Mutating a nanobody against the ferric uptake regulation protein

The surface this nanobody covers runs from a helix near the target's N-terminus, across neighbouring loops, to a stretch much later in the chain, and it mixes acidic side chains with exposed hydrophobic ones. The target is the ferric uptake regulation protein from Eubacteriales, and the sequence used may be just one domain of it. All the structures and outcomes described here come from computer predictions, and none has been measured in the lab.

Target sequence: MPKYAEEILAAVTELQQHPTAEQVFLEMKREHPSIALGTVYKHLNGLAEEGLLLRITEQGSPDRYDRTERHDHLICSRCGKIADVHLPDIQSRIEHALGREILSYDLKIRYICPDCRKQEENNAEGGTQ

Starting nanobody: QVQLQESGGGLVQAGGSLRLSCAASGSIFRFLNMGWYRQAPGKEREFVATISGSGVTRYADSVKGRFTISRDNAKNTVYLQMNSLKPEDTAVYYCAVNRGYIRGNPDYVLYWGQGTQVTVSS

The two are predicted to dock like this:
Amino acid sequence: MPKYAEEILAAVTELQQHPTAEQVFLEMKREHPSIALGTVYKHLNGLAEEGLLLRITEQGSPDRYDRTERHDHLICSRCGKIADVHLPDIQSRIEHALGREILSYDLKIRYICPDCRKQEENNAEGGTQ
Amino acid sequence: QVQLQESGGGLVQAGGSLRLSCAASGSIFRFLNMGWYRQAPGKEREFVATISGSGVTRYADSVKGRFTISRDNAKNTVYLQMNSLKPEDTAVYYCAVNRGYIRGNPDYVLYWGQGTQVTVSS
């Protein structure tokens, strides 16, 4: 049933950056007060299985969902915030190194985001806490 | 399921132009990654152009500078403007919905159109 497909796709792509199922659920409740979290999970996972969404899995964290447009992710090691980054397509470099075609790749880049870096600078300047 | 209907094919002399259209069904078109592929007789189906939901385009090297892909989300339609046509552009052209992270590989197309014939005479 595609009842909520457009609204869920909009919540994932337009209203929040890389939302969890719970964040999509809270957004959906604004227009659908009686919607259940289980219903949102079912639609998100169905759309991901069909290839209309990307499910981002990180051990120890809730799954996040994203549009299927190719882009790469920066993940802050301190706070877990995900930022989009556009890198040159490296698929051909991977295929050259392997000597064969590949079907897909996933790239996660860990860094310390500007907010967390600013907090670390403040801590080093003013002492602990 | 998304259904795709191509139009605009035909016979044209070398150096001429054609504009292909592809109408898509359903309410989720603006989120779909769309593409054009082509298949000449006796050859494998090959990538021509793609346009993401956000409007990012890519082209096969053989058509860069001559073909332009575009979309109109209000009309649920994707277009392929083909200029400076050559006899080697003769093929059946297919509209497609792509997986966004798989560049140009027809094996990972989600939905295919029926195809429209383009014939470029010398």

Residues are numbered sequentially along each chain, not by an antibody numbering scheme. Each variant is made from the best design so far, the incumbent, and compared with it.

The first variant changes the nanobody's Ile28 to Leu. This CDR1 isoleucine rests against Glu6 and Leu9 in the target's N-terminal helix. The predicted effect is negative, and the variant cannot be placed on the target with confidence. The two side chains are isomers, so shape is the likely issue: isoleucine branches right next to the backbone, which may fit the helix better or hold the loop steadier. The starting design remains the incumbent.

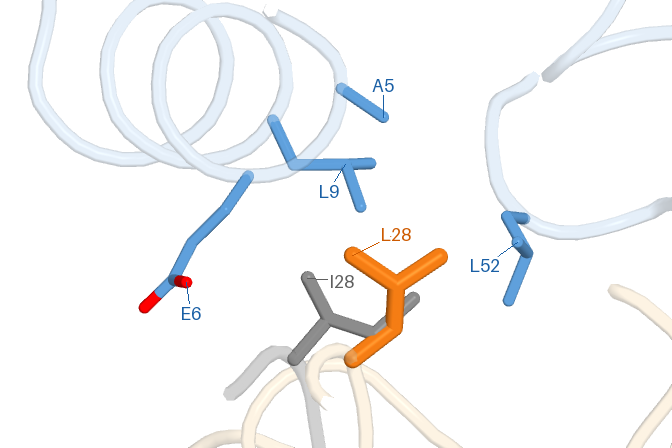
Ile28 to Leu beside target Ala5, Glu6, Leu9 and Leu52, with the old side chain in gray, the new one in orange and target residues in blue, as in all the close-ups. These views use one predicted model apiece and draw its polar contacts as dashes; the text follows the consensus of the predictions, so the two can differ.

Further along CDR1, the next mutation is Phe31 to His. The phenylalanine lies on target Leu9 and Ala10. Here the predicted effect is strongly negative, with no dependable binding mode, and Phe31 stays. Histidine keeps a flat ring but is smaller and more polar, so it is probably a poor cover for this nonpolar patch.

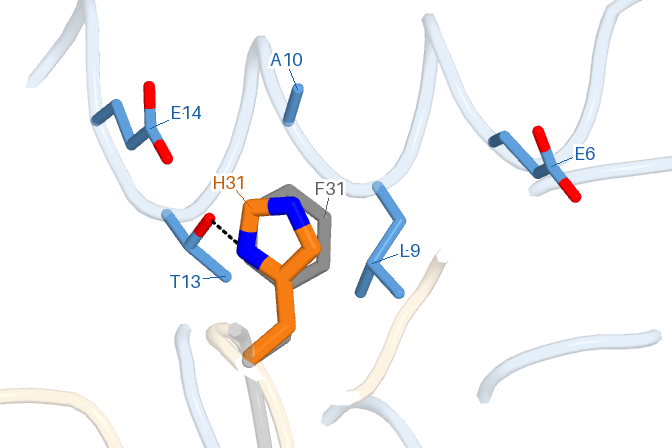
Phe31 to His, shown with target Glu6, Leu9, Ala10, Thr13 and Glu14.

In CDR3, Leu110 to Met alters a residue that only grazes target Glu50, Gly51 and Leu52. The predicted effect is neutral. Methionine settles against Glu50, while elsewhere the salt bridge from nanobody Arg30 to target Glu6 disappears. The gain and loss may cancel, or this peripheral position may simply be tolerant. The mutation is not kept.

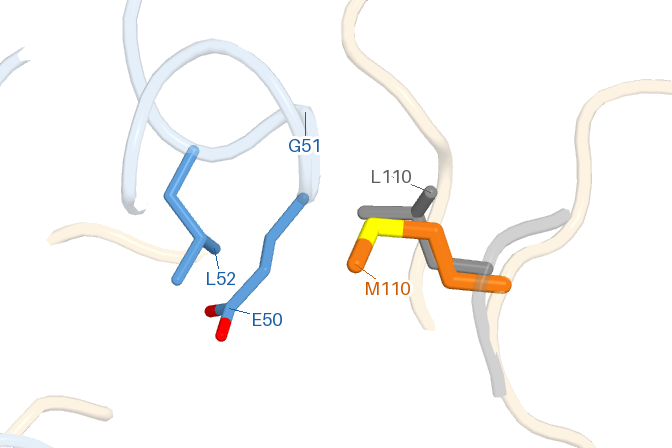
Leu110 to Met near target Glu50, Gly51 and Leu52.

The next variant combines Tyr108 to Phe with Leu110 to Ala, both in CDR3. The tyrosine leans on target Leu103, and Leu110 has the light contacts just described. Together they have a positive predicted effect, and this becomes the incumbent. Phe108 still sits on Leu103, and Ala110 just brushes Glu50. Other contacts appear too: nanobody Leu32 meets target Leu52, nanobody Gly100 forms a backbone-to-backbone hydrogen bond with target Gly51, and nanobody Tyr101 presses on target Thr68. Trimming the side chains may let the loops seat more closely, but neither mutation is tested alone, so the credit belongs to the pair.

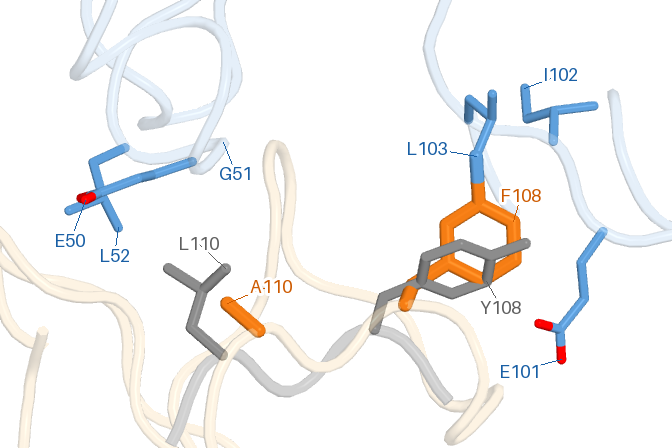
Tyr108 to Phe and Leu110 to Ala, with target Glu50, Gly51, Leu52, Glu101, Ile102 and Leu103.

Back in CDR1, Ser27 to Asp replaces a serine in marginal contact with target Glu6. The predicted effect is positive, so Asp27 joins the incumbent. The aspartate makes fuller contact with Glu6, but two acidic side chains would normally repel, and the contacts do not really explain the gain. An influence on the shape of the loop is one possibility.

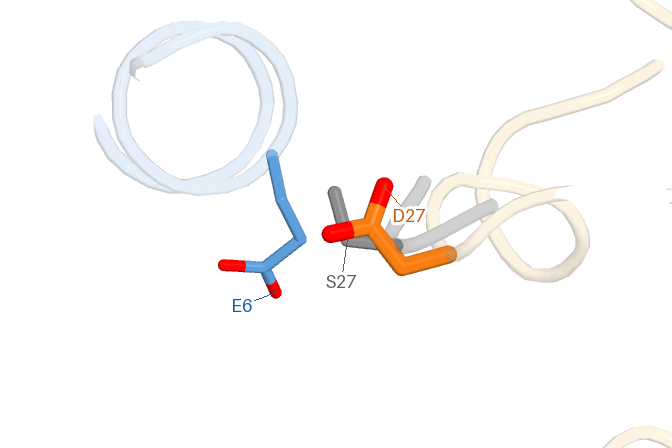
Ser27 to Asp next to target Glu6.

Tyr101 to Ile changes a CDR3 residue whose ring spans target Leu54, Thr68, Glu69 and Arg70. This time the predicted effect is negative, and the tyrosine is retained. Isoleucine still reaches Leu54 and Arg70 but lets go of Thr68 and Glu69. Its shape, with the branch close to the backbone, seems unable to follow that target loop.

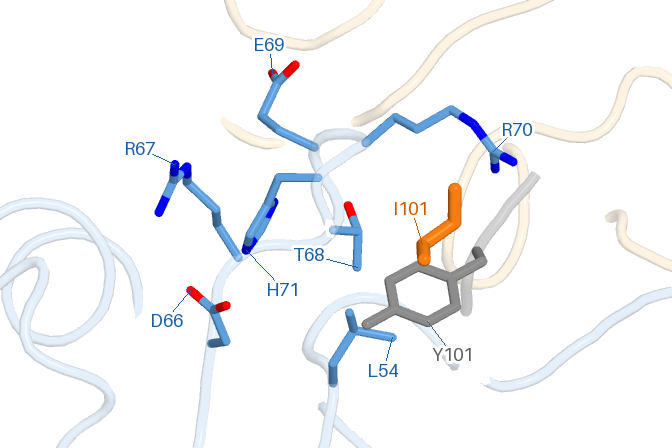
Tyr101 to Ile among target Leu54 and the stretch from Asp66 to His71.

Also in CDR3, Arg99 to Glu swaps out an arginine that hydrogen bonds to the backbone of target Glu49. The predicted effect is large and negative: no reliable complex emerges, and the mutation is dropped. Glutamate cannot donate a hydrogen bond to a backbone carbonyl, and it would bring negative charge close to target Glu49 and Glu50. Either problem could account for the result.

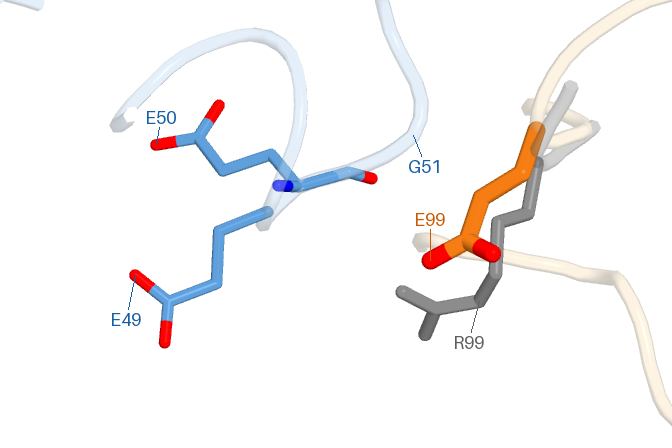
Arg99 to Glu, overlaid on the incumbent's pose, with target Glu49, Glu50 and Gly51.

Another variant takes Phe31 to Pro. In the incumbent, this CDR1 ring covers target Glu6, Leu9 and Ala10. A strongly negative predicted effect follows, with the nanobody's placement left uncertain, so Phe31 stays. Proline restricts the backbone, but what it shares with histidine is less nonpolar surface than phenylalanine. Both results suggest that the helix needs a large hydrophobic partner here.

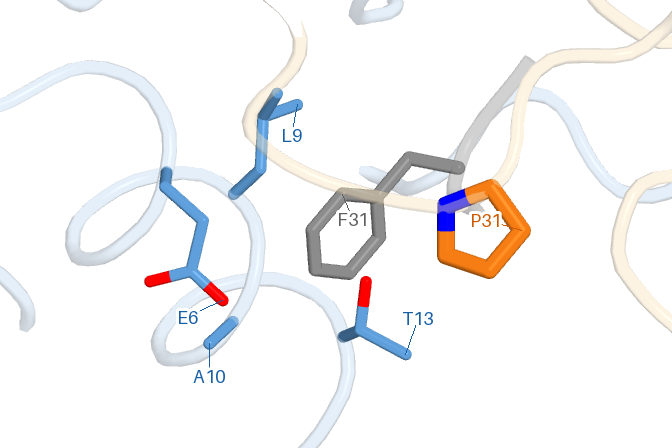
Phe31 to Pro, superimposed on the incumbent's pose, with target Glu6, Leu9, Ala10 and Thr13.

Asn33 to Arg in CDR1 comes paired with Asn105 to Thr in CDR3. Asn33 hydrogen bonds to both the backbone and the side chain of target Thr68, whereas Asn105 has no consistent partner on the target. For the pair, the predicted effect is strongly negative, no trustworthy pose is found, and neither mutation is kept. A long arginine would struggle to reproduce the close-range bonds of asparagine, which makes it the likelier cause, though this variant cannot separate the two.

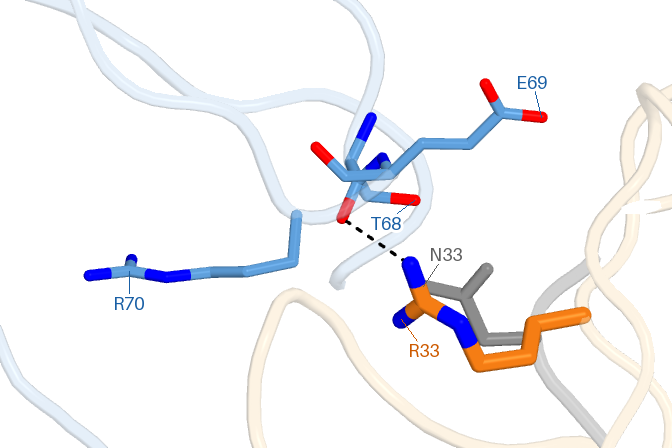
Asn33 to Arg, from the variant that also carries Asn105 to Thr, with target Thr68, Glu69 and Arg70.

In CDR2, Ser52 to Arg replaces a hydroxyl that hydrogen bonds to target Glu69. The predicted effect is negative by a wide margin, and the variant has no well-defined position on the target. Although arginine complements glutamate in charge, a site that suits serine probably has no room for it, and target Arg70 is nearby as well. Ser52 is retained.

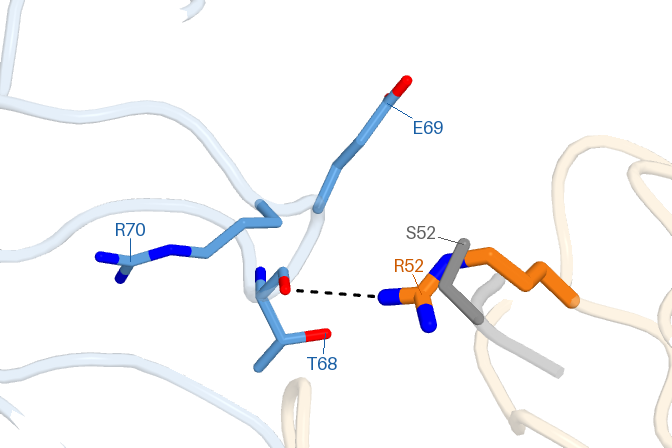
Ser52 to Arg beside target Thr68, Glu69 and Arg70.

Arg103 to Gly removes a CDR3 side chain that lies against the target's Leu103 and hydrogen bonds to its backbone. The predicted effect is negative, leaving the incumbent in place. Glycine only skims target Gln91 and Leu103. Nanobody Tyr101 also picks up a hydrogen bond to Gln91 while losing its packing against target Leu54, Thr68 and Glu69. That shift suggests the arginine helps position the rest of CDR3, which a flexible glycine would do less well.

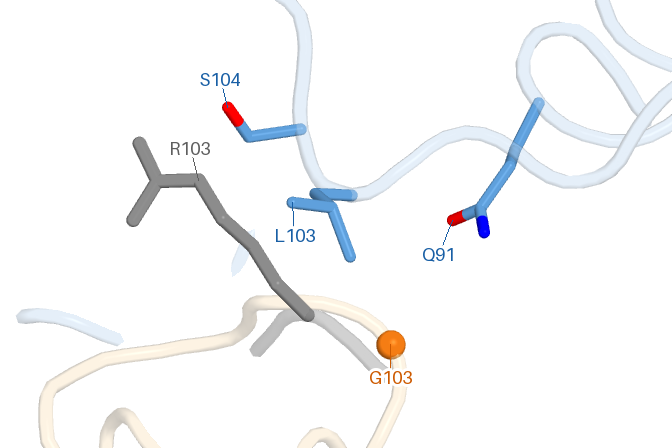
Nanobody Arg103 to Gly, with target Gln91, Leu103 and Ser104.

The following variant joins Leu32 to Ala in CDR1 with Asn98 to Pro in CDR3. Leu32 sits against target Leu52, and Asn98 makes only glancing contact with target Gly51. Their combined predicted effect is strongly negative, with no credible docked arrangement, and both are discarded. Alanine may be too short to reach Leu52, and proline may distort the base of CDR3, but their shares of the damage are unknown.

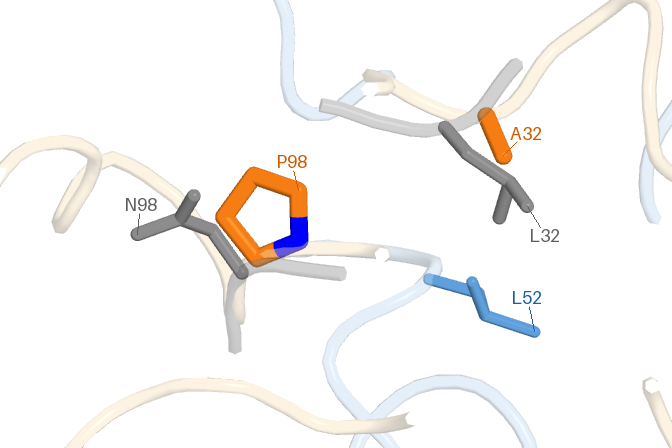
The variant with Leu32 to Ala and Asn98 to Pro, shown with target Leu52.

Asn98 to Glu changes that same CDR3 asparagine alone, again starting from its faint contact with target Gly51. The predicted effect is positive, and Glu98 enters the incumbent. The glutamate touches Gly51 just as lightly, so contacts with the target offer no explanation. The benefit may arise within the nanobody, perhaps in how CDR3 is supported.

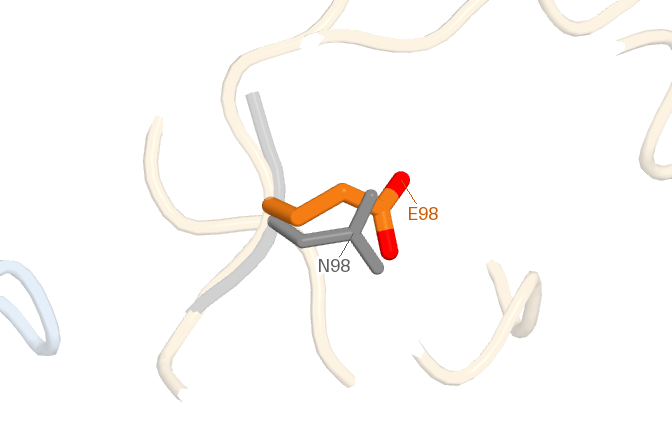
Asn98 to Glu, with no target residue close enough to be drawn.

Tyr101 to Leu revisits the CDR3 ring that lies across target Leu54, Thr68, Glu69 and Arg70. This mutation has a positive predicted effect and is carried forward. Leucine keeps all of those partners. In addition, nanobody Ser52 now packs against target Glu69, nanobody Arg58 hydrogen bonds to target Ser92, and nanobody Ile102 meets target Gln91. Evidently the site does not require an aromatic ring. Leucine branches farther out than isoleucine, which probably preserves the reach to Thr68 and Glu69, while being smaller than tyrosine may let its neighbours move closer.

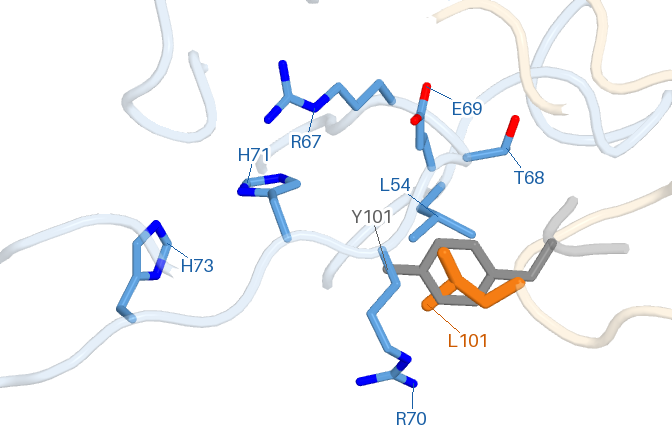
Tyr101 to Leu among target Leu54, Arg67, Thr68, Glu69, Arg70, His71 and His73.

In CDR2, Gly53 to Lys adds a side chain where the nanobody only just meets target Glu69. The predicted effect is strongly negative, the binding mode becomes uncertain, and glycine stays. As at position 52, an opposite charge near Glu69 is not enough. Lysine may crowd the interface, or the turn may depend on backbone angles that glycine adopts easily.

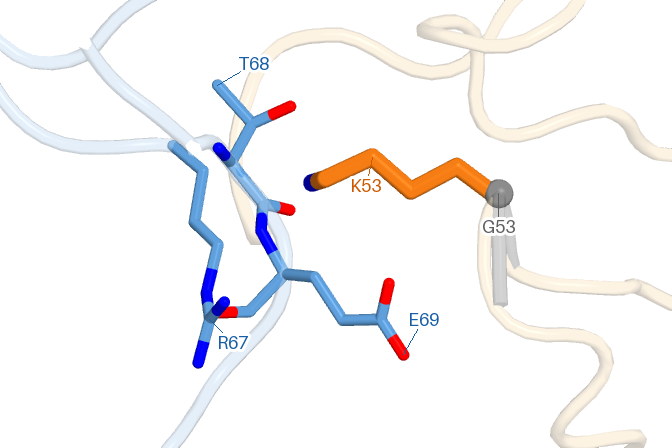
Gly53 to Lys, placed on the incumbent's pose, with target Arg67, Thr68 and Glu69.

The best design overall carries Ser27 to Asp, Asn98 to Glu, Tyr101 to Leu, Tyr108 to Phe and Leu110 to Ala. It is predicted to be far better than the starting nanobody, and its interface is modelled with confidence.

Final nanobody: QVQLQESGGGLVQAGGSLRLSCAASGDIFRFLNMGWYRQAPGKEREFVATISGSGVTRYADSVKGRFTISRDNAKNTVYLQMNSLKPEDTAVYYCAVERGLIRGNPDFVAYWGQGTQVTVSS

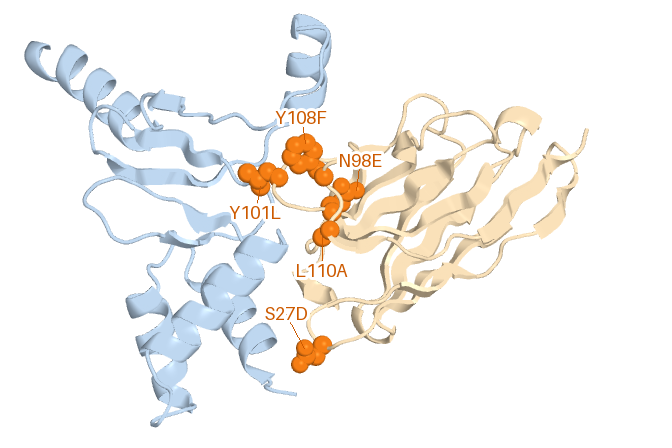
The whole final complex, with the target in pale blue, the nanobody in pale orange and the side chains that differ from the start as orange spheres.

For this target, the predictions favor well-fitted hydrophobic side chains on the nonpolar patches. Nanobody Ile28 and Phe31 cover the helix around target Leu9, Leu32 meets target Leu52, and Phe108 meets target Leu103. At nanobody position 101, leucine is preferred to tyrosine, and tyrosine to isoleucine, for spanning target Leu54 and the loop from Thr68 to Arg70.

That loop also appears to want compact polar partners: nanobody Asn33 for Thr68, and Ser52 and Ser54 for Glu69, with Gly53 between them. The nanobody's arginines serve where they have room to reach, with Arg99 bonding to the backbone of target Glu49 and Glu50, and Arg103 now to that of Thr68. In the final model, nanobody Arg30 and Arg58 also form salt bridges with target Glu6 and Asp89, though neither is tested by mutation. Acidic residues are favored at nanobody positions 27 and 98 for unclear reasons, and position 110 tolerates several sizes.

The predictions argue against long basic residues at nanobody positions 52 and 53, a charge reversal at 99, glycine at 103, and smaller or more polar replacements for Phe31. On this surface, they favor checking shape and space before matching charges.